Scientist: The target is a bacterial DUF1858 domain-containing protein: MKYTKETLIGEVLDNDGSLGKYFMDMGMHCLGCPAARGESIEEACQVHGVSCDDLLEKLNANTK

The starting binder is an antibody Fv: VH: EVQLVESGGGLVQPGGSLRLSCATSGYDPDIYYIHWVRQAPGKGLEWVASINLVIGETNYNQRFKGRFTISLDKSKRTAYLQMNSLRAEDTAVYYCASEISMVFAYWGQGTLVTVSS VL: DIQMTQSPSSLSASVGDRVTITCRASQSLYEYGLNLLHWYQQKPGKAPKVLISYADELESGVPSRFSGSGSGTDFTLTISSLQPEDFATYYCQHIGDNTVTFGQGTKVEIK

The two are predicted to dock like this:
């Protein structure tokens, strides 16, 4: 599966739960919360000040 | 190099107030939280509160909610712990710690708060 | 709230001994492929220092005689050959959604 900046965190974790660490590394403590699950990768990167391109690269390189 | 320095501890009477400061220096882009952790004499570690340095979200140990307030001044790179209605059992060393990926990676040396007549 | 109980509360051991400390959580700490349980060492008069993250990952600069194991609710810190500098108090810790919990601590003393 290829993730994009529009992909929701919930969709990422439903596909491969082991990717949760990459979101925790940027300060997200509750990945199962409705607010977090409904957040796009782009929104999360903007809120937490992380490069969206860098996060997408890590997620797509390590996904099942 | 990241360093944390606590200040503001001291002797205070029961019912009094104190504000603790946690001044940070150095930069680590992976730090997203500052936490306060206390340790009463001869006792274990007890988490008090946290603040997210990017979004400002705060969390509290429910035992202290309503008496203790964590805050952040980004321009001074300083977190605060406002402690009100202090009791003898609040006597402890108060540490601040910074969190990277759910690990408290950097700790200050602590500041002693003594609540006594 | 998650509660964590360490065993034993204290122990006496000799240099060279194998020491085992356990931490039991009131509910599973396994989420997203990770055990959200960490181990800290605290020497008298000093701030704690992280030893092990995510149950079994040795932190940089920590001697290899320290190891962690376990999953879910039951976790173990092992010191394979106790050294004089290892006499300290050890804490397990979990960070949950909105709370941080420490175990009550295990004091390791020289026999």
């Amino acid at each position: 599966m290829k993730y994009t900046k529009e992909t929701l965190i919930g969709e990422v974790l439903d596909n491969d739960g082991s990717l949760g660490k990459y979101f925790m590394d940027m300060g997200m403590h509750c990945l199962g919360c409705p607010a977090a699950r409904g957040e796009s990768i782009e929104e999360a990167c903007q809120v937490h000040g992380v490069s969206c391109d860098d996060l997408l690269e890590k997620l797509n390189a390590n996904t099942k | 190099e990241v360093q944390l320095v606590e200040s503001g501890g001291g002797l205070v009477q029961p019912g009094g107030s104190l504000r603790l400061s946690c001044a940070t220096s150095g930069y680590d882009p992976d730090i997203y939280y500052i936490h306060w952790v206390r340790q009463a004499p001869g006792k274990g570690l007890e988490w008090v509160a946290s603040i997210n340095l990017v979004i400002g979200e705060t969390n509290y140990n429910q035992r202290f909610k309503g008496r203790f307030t964590i805050s952040l001044d980004k321009s001074k790179r300083t977190a605060y712990l406002q402690m009100n209605s202090l009791r003898a059992e609040d006597t402890a060393v108060y540490y601040c710690a910074s969190e990277i990926s759910m690990v408290f990676a950097y700790w200050g040396q602590g500041t002693l708060v003594t609540v006594s007549s | 709230d998650i509660q964590m109980t360490q065993s034993p509360s204290s122990l006496s051991a000799s240099v060279g001994d194998r020491v085992t400390i356990t931490c039991r959580a009131s509910q599973s700490l396994y989420e997203y492929g990770l055990n959200l349980l960490h181990w800290y060492q605290q020497k008298p008069g000093k701030a704690p220092k992280v030893l092990i993250s995510y149950a079994d990952e040795l932190e940089s600069g920590v001697p290899s005689r320290f190891s962690g194991s376990g999953s879910g609710t039951d976790f173990t810190l092992t010191i394979s050959s106790l050294q004089p500098e290892d006499f300290a108090t050890y804490y397990c810790q979990h960070i949950g959604d909105n709370t941080v919990t420490f175990g009550q601590g295990t004091k390791v003393e020289i026999k």

Where do they meet?

Colleague: Mainly along target residues Lys21 to Gly32, where a helix runs into a loop carrying His29. The heavy chain also reaches target His48, and the light chain target Leu13. Every verdict on binding comes from a prediction, and the structures too are computed, not measured. Numbering is sequential along each chain. I mark binder residues heavy or light; the rest are the target's.

Scientist: Each step builds on the best design so far, the template. The first pairs heavy Tyr32→Ile with light Tyr32→Thr. The heavy tyrosine touches Met26, Gly27 and His48, the light one Leu13, Met24 and Leu31, and they hydrogen-bond to the His48 and Gly32 backbones respectively. Is the variant predicted to bind more tightly?

Colleague: No, about as tightly, so the template stays. The isoleucine keeps only Met26, the threonine only Leu13, and heavy Val54 leaves His48. Light Glu31 gains hydrogen bonds to the Leu31 and Gly32 backbones, which may compensate.

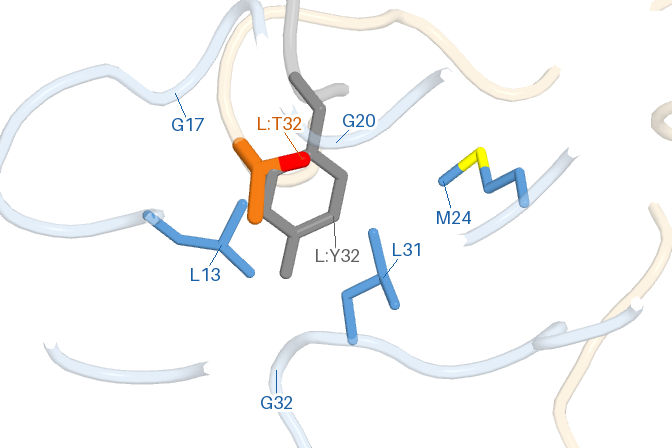
Light Tyr32→Thr near target Leu13, Met24, Leu31 and Gly32, with the old side chain gray, the new one orange and target residues blue. Throughout, dashed lines are the polar contacts of just the one model drawn; a bond that most other predictions lack is treated as absent in the text.

Scientist: Heavy Tyr33 rests against Gly27 and His29 and hydrogen-bonds to the Gly27 backbone. How would binding shift with heavy Tyr33→Ser?

Colleague: It would likely weaken greatly. No reliable bound arrangement emerges, so I can only infer that serine is too small to replace a ring lying against this loop.

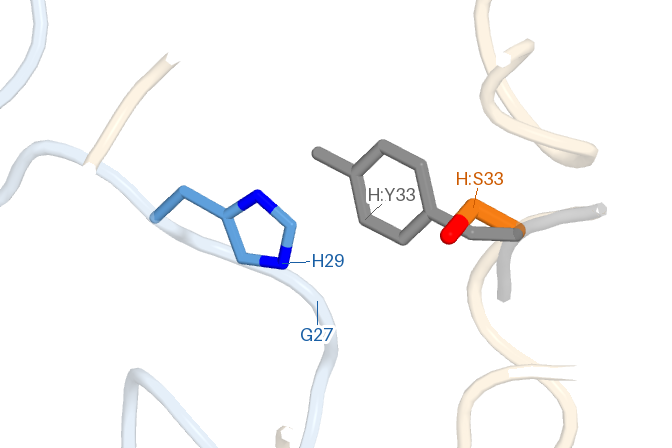
Heavy Tyr33→Ser, overlaid on the earlier design's pose, with target Gly27 and His29.

Scientist: Take heavy Tyr33→Trp, at that same contact with Gly27 and His29. Is the prediction gain, loss or neutral?

Colleague: A large gain, and this becomes the template. Tryptophan keeps the Gly27 backbone bond, lies against His29 and adds a hydrogen bond to it. A broad ring with its own hydrogen-bond donor seems well suited to this loop.

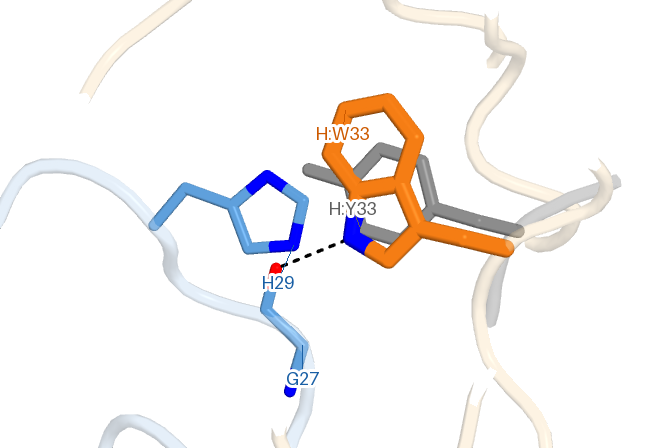
Heavy Tyr33→Trp beside target Gly27 and His29.

Scientist: In this template, heavy Tyr32 touches Met26 and Gly27. Does heavy Tyr32→His tighten predicted binding?

Colleague: No, it stays about as tight, and the replacement is not kept. Histidine preserves both contacts and adds a hydrogen bond to the Asp25 backbone, which apparently brings little net benefit.

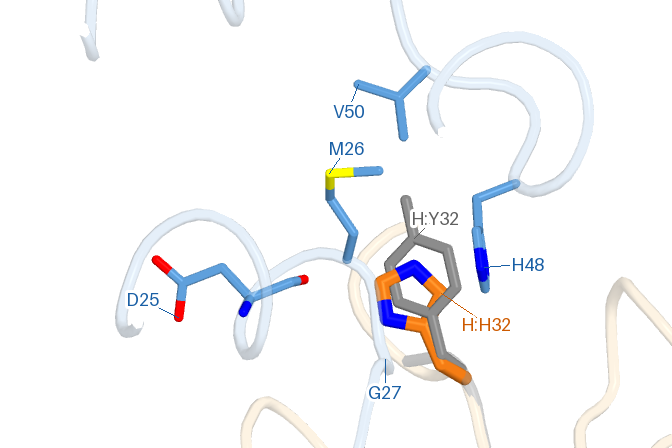
Heavy Tyr32→His with target Asp25, Met26 and Gly27.

Scientist: Light Tyr32 now sits among Leu13, Gly20, Met24 and Leu31, still bonded to the Gly32 backbone. What would light Tyr32→Leu do to binding?

Colleague: Probably weaken it. Leucine touches Leu13, Gly17 and Leu31 but gives up Gly20, Met24 and the hydrogen bond. Being hydrophobic seems insufficient to match tyrosine on this patch.

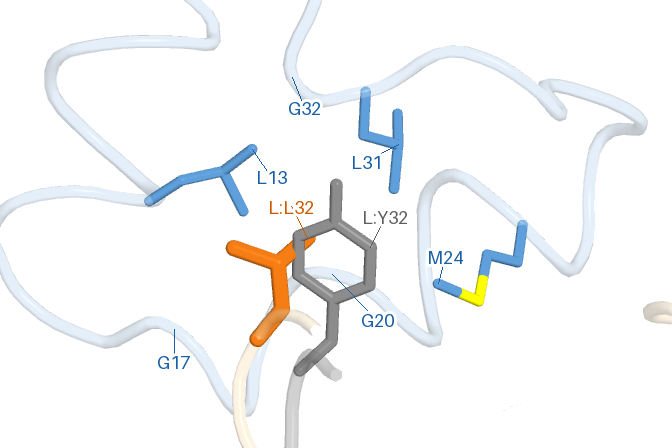
Light Tyr32→Leu among target Leu13, Gly17, Met24 and Leu31.

Scientist: Heavy Glu99, in CDR-H3, presses against His29 and hydrogen-bonds to it. How would you label heavy Glu99→Leu?

Colleague: A large predicted loss, with no trustworthy placement on the target. Leucine's side chain cannot accept a hydrogen bond, which suggests that His29 needs a polar partner here.

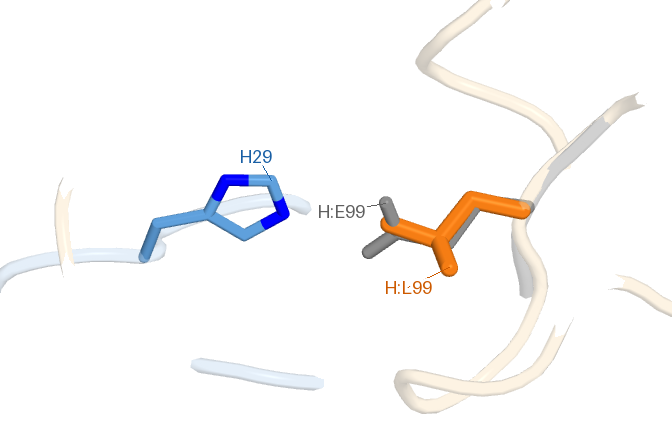
Heavy Glu99→Leu, overlaid on the earlier design's pose, with target His29.

Scientist: Back to light Tyr32, with its hydrophobic patch and Gly32 bond. Is light Tyr32→Arg expected to bind more tightly than the template?

Colleague: No, less tightly. Arginine reaches Leu13, Gly17 and Leu31, but loses the same contacts as leucine. It also puts a positive charge near target Arg37, possibly a further cost.

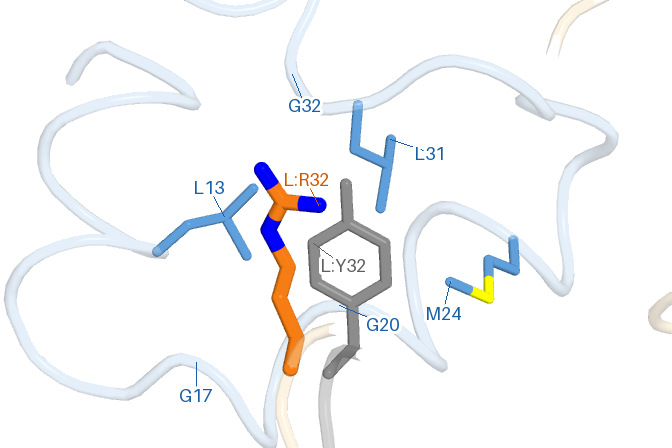
Light Tyr32→Arg with target Leu13, Gly17, Leu31 and Gly32.

Scientist: How would binding shift if heavy Tyr32→Asp replaced the ring against Met26 and Gly27?

Colleague: It would likely weaken sharply. Aspartate keeps only Gly27, while heavy Met102 loses His29 and light Tyr54 loses Lys21. A negative charge may be unwelcome near target Asp25, with effects that spread across the interface.

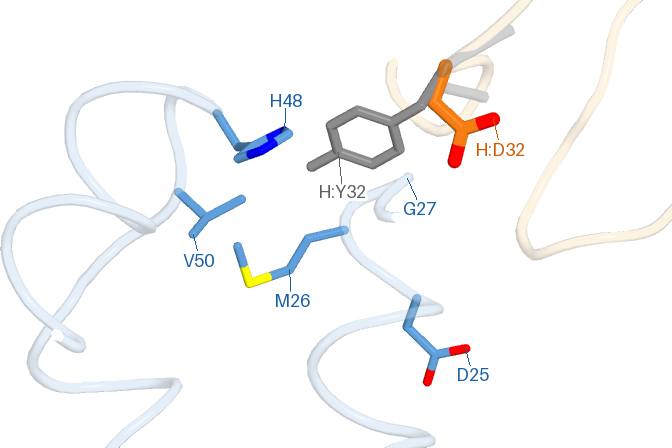
Heavy Tyr32→Asp near target Asp25, Met26 and Gly27.

Scientist: This step combines heavy Tyr32→Phe and heavy Ser101→His. The tyrosine contacts Met26 and Gly27, and the serine touches and hydrogen-bonds to Asp25. Gain, loss or neutral?

Colleague: A predicted loss. Phenylalanine holds both contacts and adds Val50, while histidine touches Asp25 without the hydrogen bond. That missing bond is a plausible cause, but the two replacements cannot be judged separately.

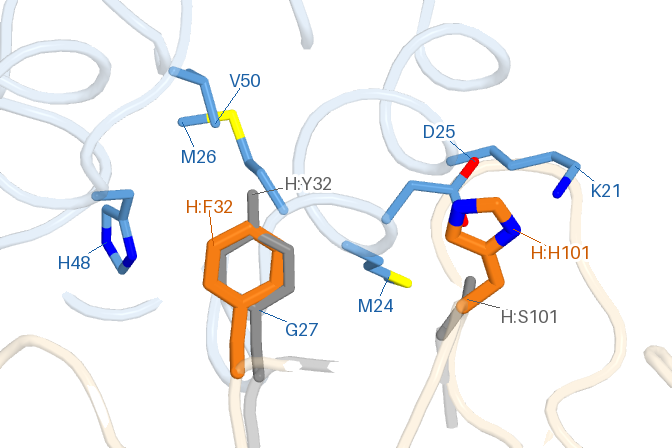
Heavy Tyr32→Phe and heavy Ser101→His with target Asp25, Met26, Gly27 and Val50.

Scientist: Light Tyr54, in CDR-L2, lies against Lys21. Does the light Tyr54→Gly variant bind more tightly in the prediction?

Colleague: No, less tightly. Glycine makes no lasting contact, and heavy Ser101 no longer sits snugly against Asp25. The ring probably offers a surface for the lysine's long side chain, which glycine cannot supply.

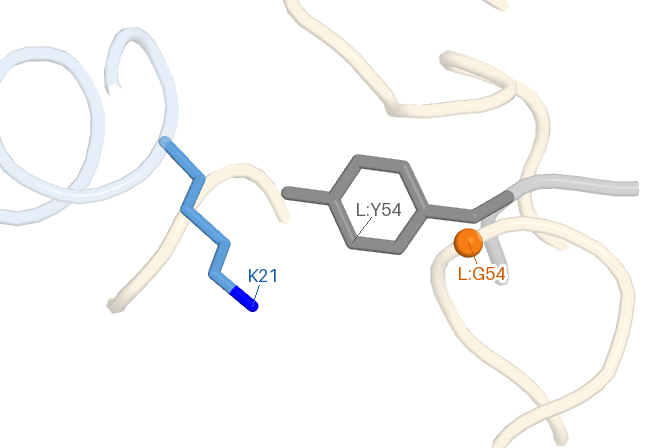
Light Tyr54→Gly beside target Lys21.

Scientist: And how would binding respond to heavy Tyr32→Asn, at the Met26 and Gly27 contact?

Colleague: It would probably not shift, so the template stands. Asparagine touches only Gly27, just as aspartate does. Since the two are similar in size, aspartate's penalty likely comes from its charge.

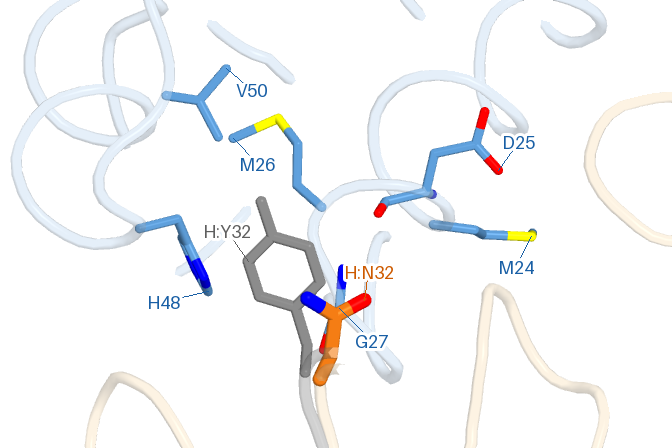
Heavy Tyr32→Asn with target Asp25, Met26 and Gly27.

Scientist: Light Tyr32→Gln replaces the ring that spans Leu13, Gly20, Met24 and Leu31 and bonds to Gly32. Which label applies?

Colleague: A large predicted loss. Glutamine touches Leu13, Leu31 and Gly32 and hydrogen-bonds to Arg37. Elsewhere, light Leu34 gains Gly20, light Tyr54 gains Met24, and light Glu57 forms a salt bridge with Lys21. Losing the Gly32 backbone bond may matter, but these contacts do not explain so large a drop.

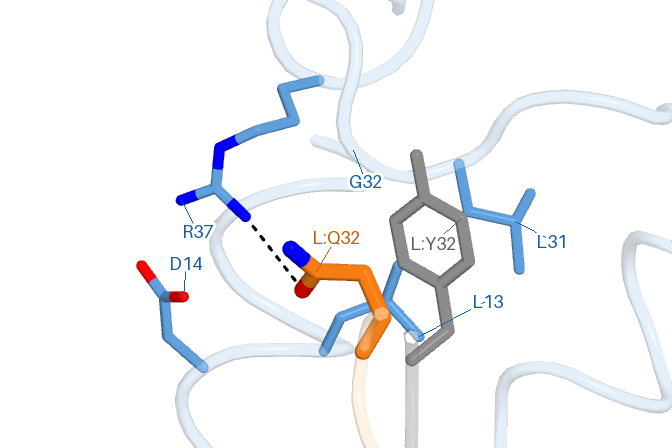
Light Tyr32→Gln, with the old binder overlaid on the new pose, near target Leu13, Leu31, Gly32 and Arg37.

Scientist: Heavy Trp33 covers His29 and hydrogen-bonds to both it and the Gly27 backbone. Is modelled binding tighter with heavy Trp33→Gln?

Colleague: No, far less tight, and the bound arrangement is uncertain. Glutamine and serine can both form hydrogen bonds, yet both fare badly, so the aromatic surface is probably what this position needs.

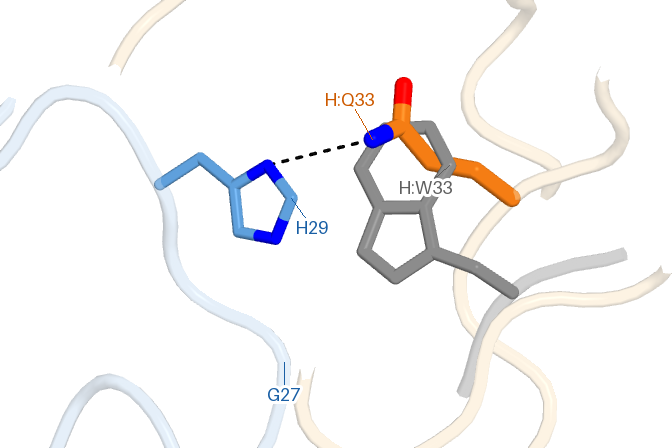
Heavy Trp33→Gln with target Gly27 and His29.

Scientist: Heavy Ser101 hydrogen-bonds to Asp25. How would binding move with heavy Ser101→Glu?

Colleague: It would likely weaken a great deal. Glutamate still touches Asp25, but sets one acid against another where there was a donor, so repulsion is a likely cause. Heavy Val54 loses His48 and heavy Ile55 loses Val47. Heavy Tyr32 gains His48 and light Tyr54 bonds to Asp25, apparently without making up the difference.

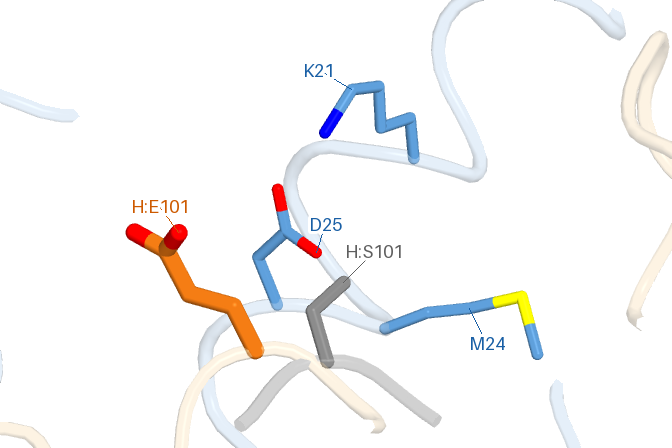
Heavy Ser101→Glu near target Lys21, Met24 and Asp25.

Scientist: Would you call heavy Tyr32→Gln, again at Met26 and Gly27, a gain, a loss or neutral?

Colleague: A computed loss. Glutamine touches Gly27 and bonds to the Asp25 backbone, and light Tyr32 gains Gly17. However, heavy Met102 loses His29, light Tyr54 loses Lys21 and light Asp97 loses Cys30. As asparagine is tolerated, the longer amide may be nudging the whole interface out of place.

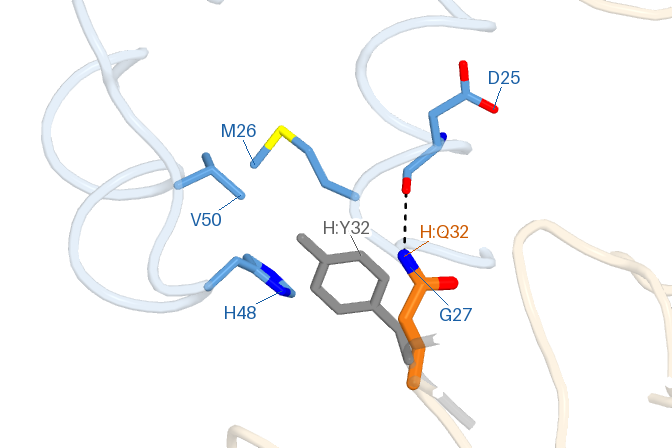
Heavy Tyr32→Gln beside target Asp25, Met26 and Gly27.

Scientist: Does light Tyr54→Gln, replacing the ring on Lys21, give tighter predicted binding?

Colleague: No, weaker. Glutamine finds no stable partner, and close contact is lost between heavy Ser101 and Asp25 and between heavy Met102 and His29. Together with glycine, this suggests that the ring helps seat CDR-H3 as well.

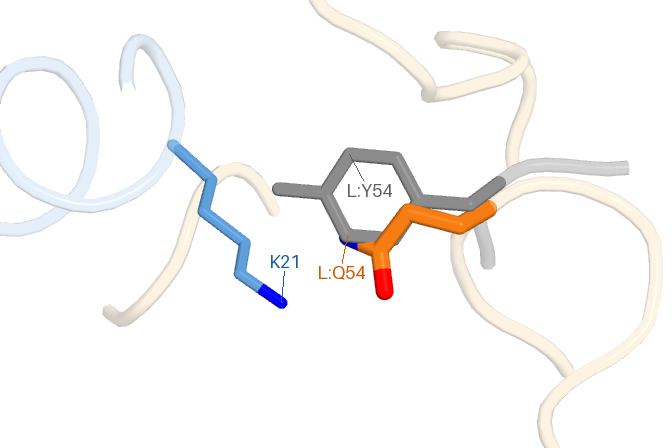
Light Tyr54→Gln with target Lys21.

Scientist: Light Gly33, in CDR-L1, has no consistent contact with the target. How would binding shift with light Gly33→Glu?

Colleague: It would probably strengthen, and this becomes the template. Glutamate reaches Ser18, and the added contact may help. It also lies near the negatively charged Asp16, so the contacts explain the gain only in part.

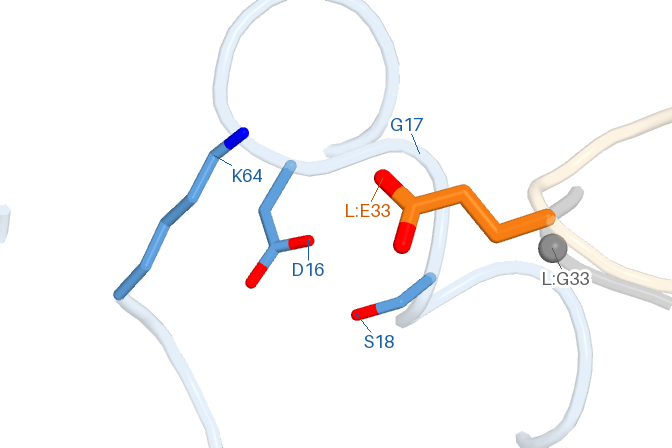
Light Gly33→Glu near target Asp16, Gly17, Ser18 and Lys64.

Scientist: Now take heavy Tyr32→Lys with heavy Ile55→Pro. The tyrosine meets Met26 and Gly27, and the isoleucine, in CDR-H2, meets Val47 and His48. Gain, loss or neutral?

Colleague: A predicted gain, and both are kept. Lysine retains Met26 and Gly27, proline keeps only Val47, and heavy Asn52 gains a hydrogen bond to the Gly27 backbone. Proline may stiffen its loop favorably, and lysine may suit the nearby Asp25, but neither can be credited alone.

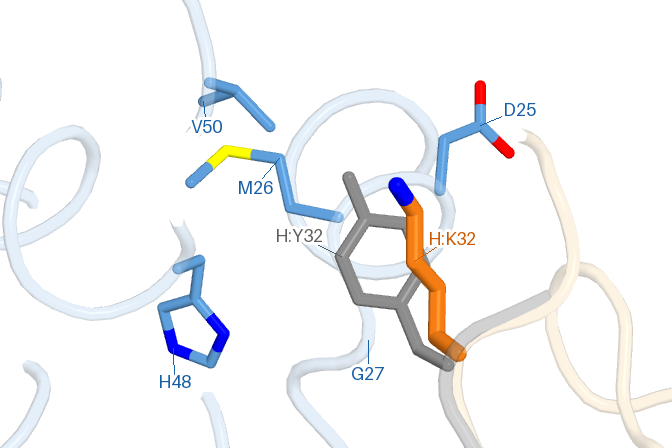
Heavy Tyr32→Lys with target Asp25, Met26 and Gly27.

Scientist: Which design is best overall?

Colleague: The one carrying heavy Tyr32→Lys, heavy Tyr33→Trp, heavy Ile55→Pro and light Gly33→Glu. It is predicted to bind far better than the start, with a confidently modelled interface: VH: EVQLVESGGGLVQPGGSLRLSCATSGYDPDIKWIHWVRQAPGKGLEWVASINLVPGETNYNQRFKGRFTISLDKSKRTAYLQMNSLRAEDTAVYYCASEISMVFAYWGQGTLVTVSS VL: DIQMTQSPSSLSASVGDRVTITCRASQSLYEYELNLLHWYQQKPGKAPKVLISYADELESGVPSRFSGSGSGTDFTLTISSLQPEDFATYYCQHIGDNTVTFGQGTKVEIK

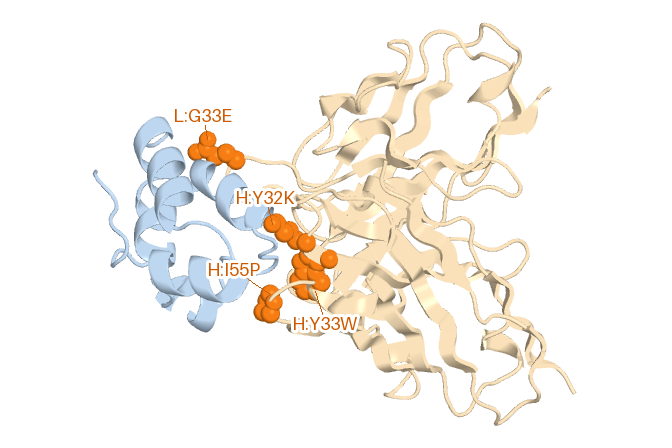
The whole final complex, with the target pale blue, the binder pale orange and side chains that differ from the start as orange spheres.

Scientist: So what does this target want from a binder?

Colleague: The predictions favor a firm hold on its Gly27 and His29 loop: an aromatic ring at heavy 33, preferably tryptophan, and a hydrogen-bond acceptor like glutamate at heavy 99. Facing Asp25, they favor a small donor like serine at heavy 101. Tyrosine is preferred at light 54, against Lys21, and at light 32, where it joins hydrophobic contact to a Gly32 backbone bond. Threonine at light 32 holds level only as part of a pair, with a neighbor supplying that bond.

Glutamate at light 33 is favored too, as is heavy Lys32 together with heavy Pro55. Heavy 32 also tolerates histidine or asparagine, though not glutamine. The predictions argue against acids at heavy 32 or 101, leucine at heavy 99, and trading the rings at heavy 33, light 32 or light 54 for a flexible amide.